# Recognition of a Bacteroidota NAD-Binding Protein by a Nanobody

The target is an NAD-binding protein from Bacteroidota, whose sequence here may be one domain of the whole.

Target sequence: MKYLIIGLGNFGKTLAEELIDKGHEVIGVDNNEHIVDNIKDRISLAYILDATERSSLKALPLDEIDCAIVAIGQSMDSSLRTVAALKELSVKRIYARALDETHQSILGAMNIEKIFIPECYAARIFAEKFSSDIKRR

Starting nanobody, numbered sequentially along the chain: QVQLVESGGGLVQAGGSLRLSCAASGSTFGLLFMGWYRQAPGKQRDFLAVILPGGNTGYADSVKGRFTISRDNAKNTAYLQMNSLKVEDTAVYYCAAFNIRSSGGYYWGQGTQVTVSS

The predicted pose of the binder on its target:
């Protein structure tokens, strides 16, 4: 499958690398030149652009992607603007990272059904591991 | 720039109802995400509800089924209908607005006090 990942911070970069390792194609986007330079040789294509600008997103091969993943982790404003722009450009499958419950509720009102909070997911996994360690004693 | 003015707060007995209003001015209301938040003494400001320009809504789990957000685009006003009020709903209630199409922060009203007595 071909994925578009917007926001290449720690979560987005790791997700991009894991999808590449599973044999998928990944287009990565971030507005920070240094972030893009650090990952560009690890993924299929990398772009430096401001994803909150609809005109910038039009430069991407959006008709070729199977799924867009908005992984912006620093600004709810930037996340919401990016999701709105992708919807206006008729991207059909949009997954979105939420920063917190408020962000998740707003994304839900925008009809984004596939919303995740990475910190909550990770905490559940660690709690299971801690419980397993206790049981082995 | 957006100015927000809340009204409709006051004292109400538990089990009662109140309707809060938020009049917006200074920008195109039809582009605004409108929301309601509250802050009890000593606590952080909590999200309650949001309504999008197209009418889609989102709610915090703590108020689903009791609170209803709505908007009247002709009057540039958002509303929060609060039913089955509990003493725990006592807080200052804030209206918020967010313009998805322009760079800028959220806009906040001054807040209106809601007090629920047992």

Nothing here was tested at the bench: the structures and the effects on binding are all a model's predictions.

## I100->L

Applied to the incumbent, which is at this point the starting nanobody, I100->L is predicted to disfavor binding. I100 sits in CDR3, where its side chain packs against the target's L80, R81 and A84 while its backbone hydrogen-bonds to R81. For L100 the model finds no dependable placement. Leucine matches isoleucine in size and greasiness, so the likely difference is shape: the branch sits elsewhere on the side chain. The incumbent keeps I100.

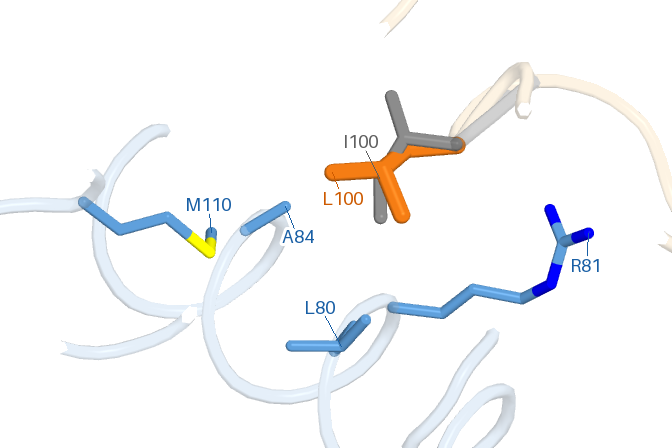
Close-up of I100->L, with the old side chain in gray, the new one in orange and the target's L80, R81, A84 and M110 in blue. Only one of the repeated predictions is pictured each time, with dashes for its possible hydrogen bonds; the text goes by what most predictions agree on, which may be fewer bonds.

## F98->H

As a result of F98->H, predicted affinity decreases. F98, also in CDR3, lies against D77 and L80 on a target helix. The mutant's H98 has no pose the model trusts. Histidine keeps an aromatic ring but is smaller and more polar than phenylalanine, which probably suits the greasy side of L80 less well. F98 stays in the incumbent.

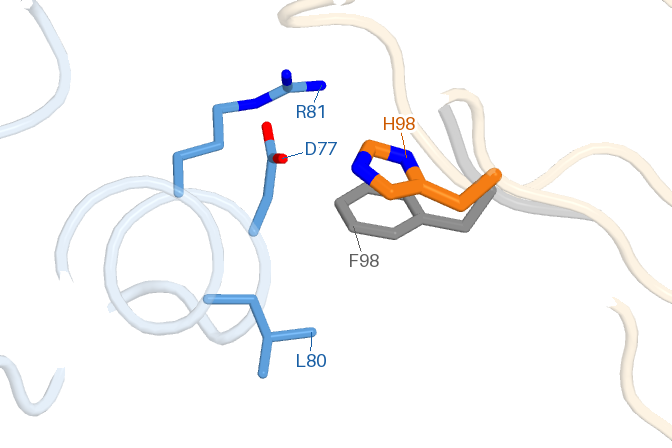
F98->H laid onto the earlier design's pose, near the target's D77, L80 and R81.

## I100->W

I100->W renders the binder far less sticky toward the target, by the model's estimate. The residue being replaced is the same CDR3 isoleucine that covers L80, R81 and A84 of the target. Tryptophan is hydrophobic too, but much larger, and the model cannot place it with confidence. A likely reading is that the space filled by isoleucine does not readily admit so bulky a side chain. The mutation is dropped and the incumbent is unchanged.

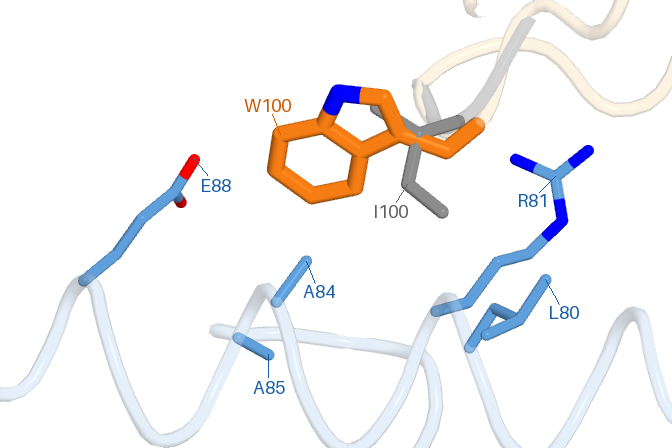
I100->W laid onto the earlier design's pose, near the target's L80, R81, A84, A85 and E88.

## F98->Q

Our calculations indicate that F98->Q strongly disfavors complex formation with the target. In the incumbent, F98 offers a nonpolar ring to D77 and L80. Q98 offers a polar amide instead, and no reliable pose emerges for it. The loss plausibly reflects the missing hydrophobic surface, since an amide gains little from lying beside a leucine. The incumbent retains F98.

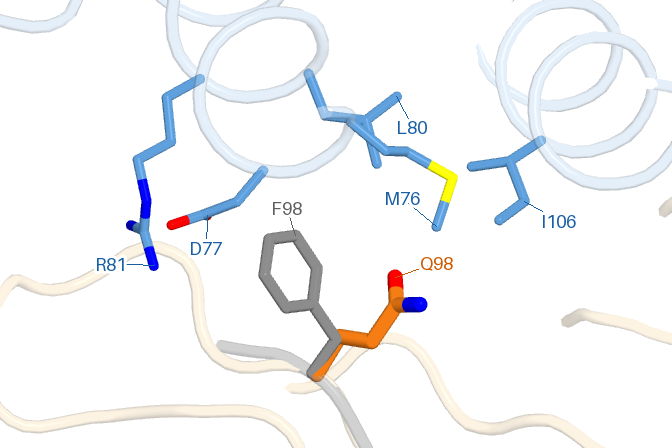
F98->Q laid onto the earlier design's pose, near the target's M76, D77, L80, R81 and I106.

## N99->T

In this binder, N99->T is predicted to reduce binding. N99 lies in CDR3 between F98 and I100, and its one modelled contact is a hydrogen bond from its backbone to the target's R81. T99 has a backbone as well, yet the model no longer positions the residue with confidence. Because the asparagine side chain has no listed contact of its own, the contacts do not say why changing it matters. N99 remains in the incumbent.

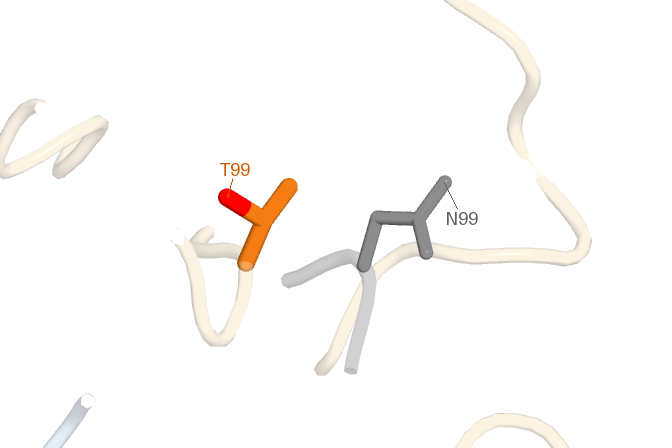
Close-up of N99->T in CDR3, where no target residue is close enough to be drawn.

## S103->P

Applied to the incumbent, S103->P is predicted to be binding-neutral. S103 is a CDR3 residue at the margin of the interface, with only a glancing approach to the target's R81. P103 has the same slight approach. With so little contact before or after, a small effect is unsurprising. The mutation is not carried forward, and the incumbent keeps S103.

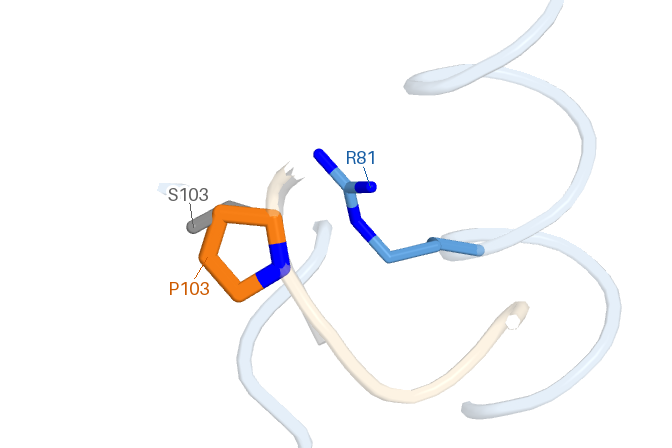
Close-up of S103->P beside the target's R81.

## N99->I

As a result of N99->I, predicted affinity falls sharply. The incumbent's N99 reaches the target's R81 through its backbone, and the mutant has no dependable pose at this position. Isoleucine swaps a polar side chain for a greasy one, but the modelled contacts show no partner that would register the change. The cause therefore stays open, and the incumbent stands.

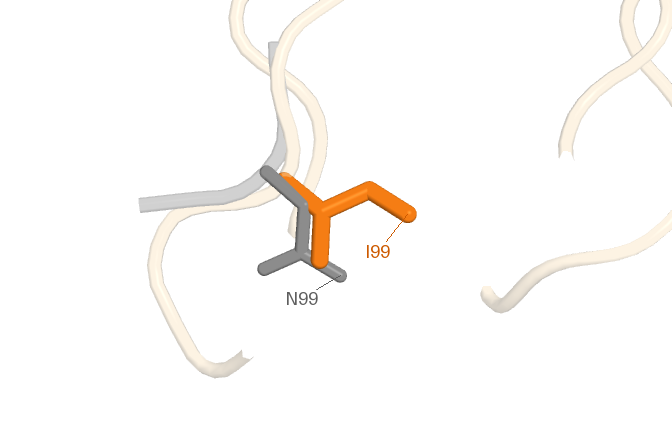
N99->I laid onto the earlier design's pose, with no target residue close enough to be drawn.

## Y106->R

Y106->R renders the binder much stickier toward the target, according to the prediction. Y106 sits near the end of CDR3 and packs on the target's M76. R106 gives up that contact and forms a salt bridge with the neighboring D77. The positive charge of arginine complements the negative charge of aspartate, which is the probable source of the gain. This mutant becomes the incumbent, so R106 is carried forward.

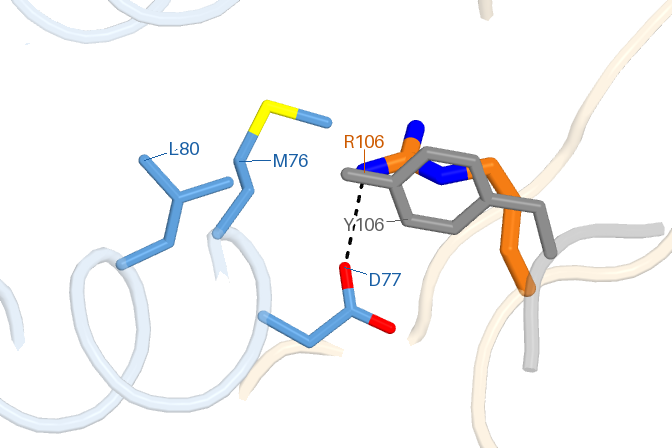
Close-up of Y106->R near the target's M76, D77 and L80.

## R101->D

Our calculations indicate that R101->D strongly disfavors complex formation with the target. R101, in CDR3, forms a salt bridge with the target's E88. D101 reverses the charge and has no trusted pose. Two negative groups repel, so aspartate likely trades an attraction to E88 for a repulsion. The incumbent keeps R101 alongside R106.

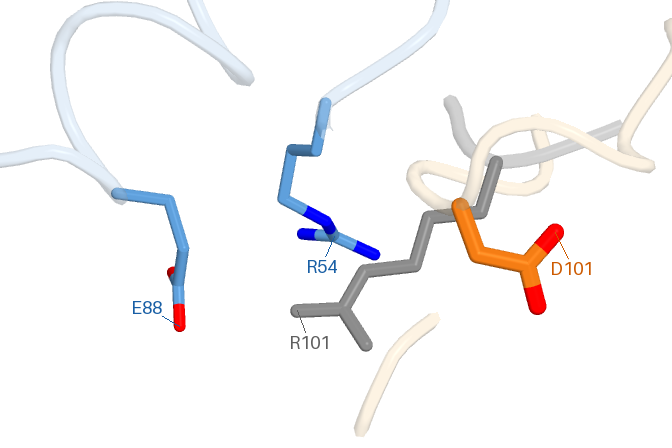
Close-up of R101->D near the target's R54 and E88.

## F98->V

In this binder, F98->V is predicted to reduce binding greatly. In the current incumbent, F98 packs on R81 as well as D77 and L80. Valine is hydrophobic but considerably smaller, and the model gives V98 no confident position. The side chain is probably too short to cover the same surface, which would mean that greasiness alone is not enough here. F98 is retained.

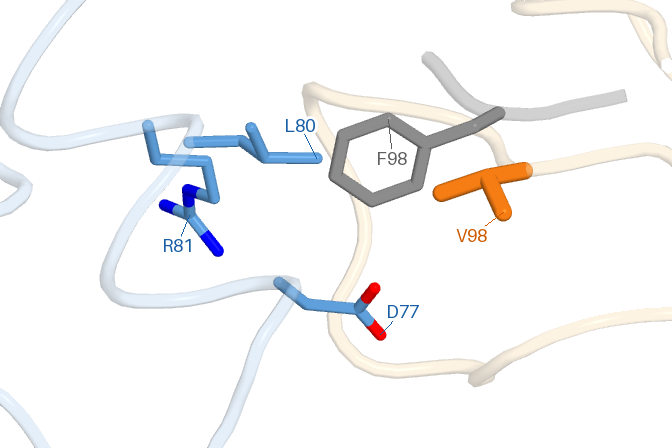
Close-up of F98->V near the target's D77, L80 and R81.

## N99->Q

Applied to the incumbent, N99->Q is predicted to disfavor binding strongly. Glutamine carries the same amide as asparagine on a longer side chain, so polarity is preserved while size grows. Even so, the pose at position 99, including the backbone hydrogen bond to the target's R81, is no longer dependable. The contacts again leave the side chain's role unexplained. The incumbent keeps N99.

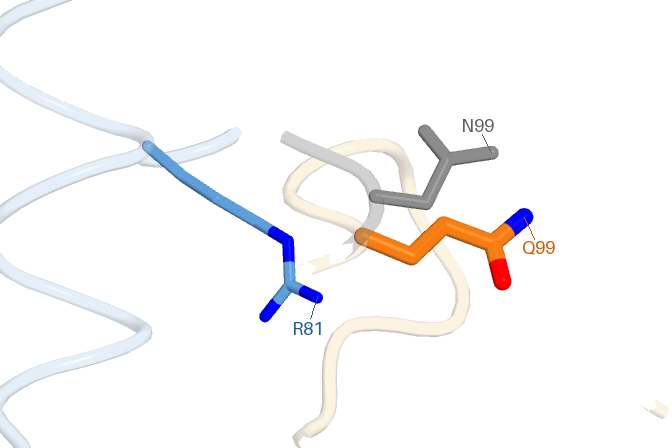
N99->Q laid onto the earlier design's pose, near the target's R81.

## S103->G

As a result of S103->G, predicted affinity increases. G103 has no side chain and no steady contact with the target, so any benefit must be indirect. Around it, S102 exchanges a backbone hydrogen bond to R81 for a hydrogen bond to the target's E53, the backbone of R101 now bonds to R81, and framework residue F47 packs on I106. Glycine's flexibility may help the loop settle this way, though that is only an inference. The mutant becomes the incumbent, carrying R106 and G103.

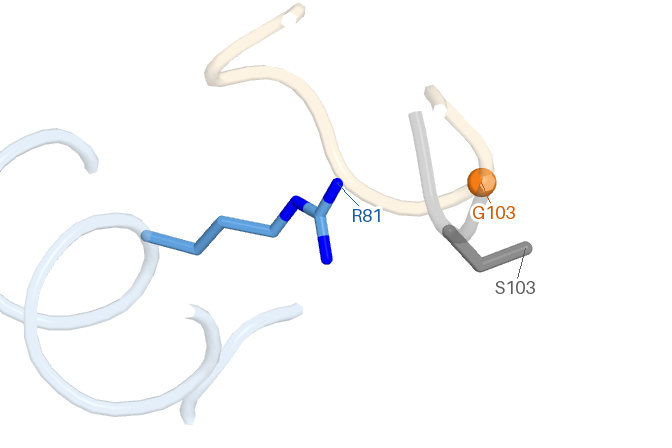
Close-up of S103->G beside the target's R81.

## L52->T

L52->T renders the binder far less sticky toward the target, the model predicts. L52 belongs to CDR2 and packs on A109 and M110 of the target. T52 is smaller and more polar, and its pose is not trustworthy. Losing hydrophobic cover over two nonpolar residues is the likely cost. The incumbent keeps L52.

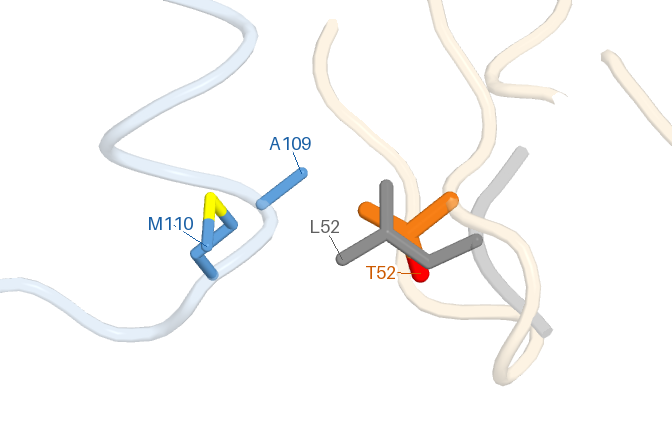
Close-up of L52->T near the target's A109 and M110.

## F98->L

Our calculations indicate that F98->L favors complex formation with the target. L98 still packs on D77 and L80 but gives up the contact with R81, while R106 now packs on D77 in addition to its salt bridge. Leucine is nonpolar and reaches further than valine, so it plausibly preserves the essential hydrophobic contact. Why it surpasses phenylalanine is less clear from the contacts. L98 joins G103 and R106 in the new incumbent.

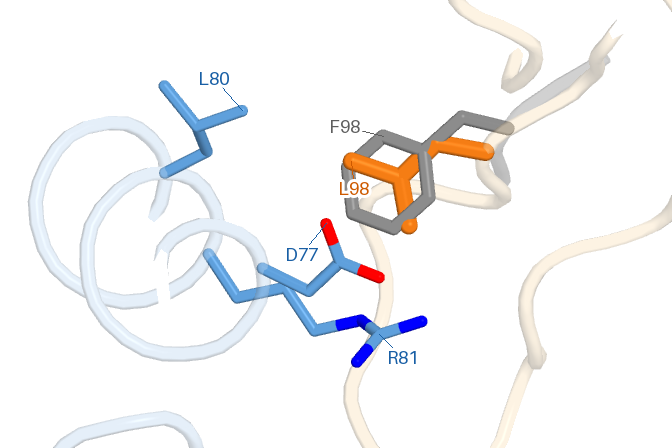
Close-up of F98->L near the target's D77, L80 and R81.

## L98->Y

In this binder, L98->Y is predicted to reduce binding greatly. Y98 packs on D77 and even gains a hydrogen bond to it, but the packing on L80 disappears. Elsewhere in CDR3, the backbone bonds from N99 and R101 to the target's R81 are lost, as is the bond from S102 to the target's T52. The larger, more polar side chain probably disturbs its neighbors, at a cost that one new hydrogen bond does not repay. L98 stays.

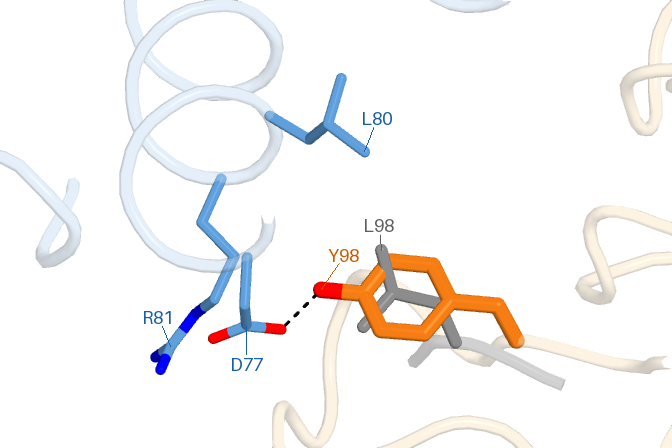
Close-up of L98->Y near the target's D77, L80 and R81.

## The resulting design

The best design overall carries Y106->R, S103->G and F98->L, and its predicted binding is far better than that of the starting nanobody.

Final nanobody: QVQLVESGGGLVQAGGSLRLSCAASGSTFGLLFMGWYRQAPGKQRDFLAVILPGGNTGYADSVKGRFTISRDNAKNTAYLQMNSLKVEDTAVYYCAALNIRSGGGRYWGQGTQVTVSS

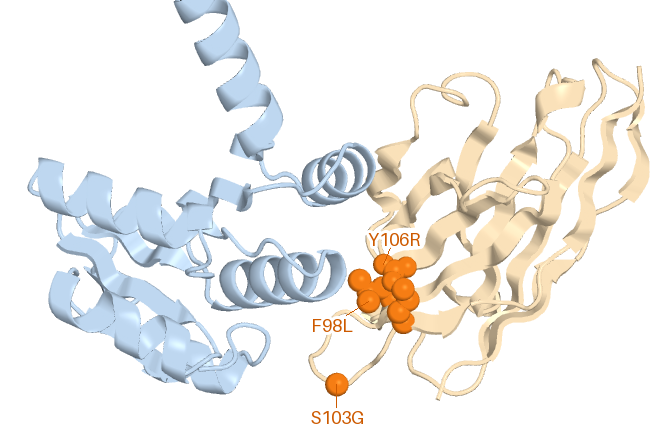
The whole final complex, with the target in pale blue, the binder in pale orange and the side chains that differ from the start as orange spheres.

## What this target wants from a binder

The predictions favor a CDR3 that combines nonpolar packing with well-placed charge. Position 98 needs a nonpolar side chain of sufficient reach against D77 and L80: leucine does best, phenylalanine serves, valine appears too small, and the polar or polar-edged histidine, glutamine and tyrosine all lose ground. Position 100 favors isoleucine over both leucine and tryptophan, which suggests a site sensitive to shape as well as size.

Charge should answer charge. Arginine at 106 meets D77 and arginine at 101 meets E88, and a negative residue facing E88 is best avoided. At position 99, asparagine outperforms threonine, isoleucine and glutamine for reasons the contacts do not reveal, so it is safest left alone. Position 103 tolerates proline and prefers glycine, although the two were tried in different backgrounds.

Beyond CDR3, L52 supplies hydrophobic cover for A109 and M110, and threonine is a poor substitute. F33, F47 and V50 also present nonpolar side chains to the target's surface around I106, while the side chain of N56 hydrogen-bonds to the backbone of A109. Those four were never varied, so their importance is inferred from the modelled contacts alone.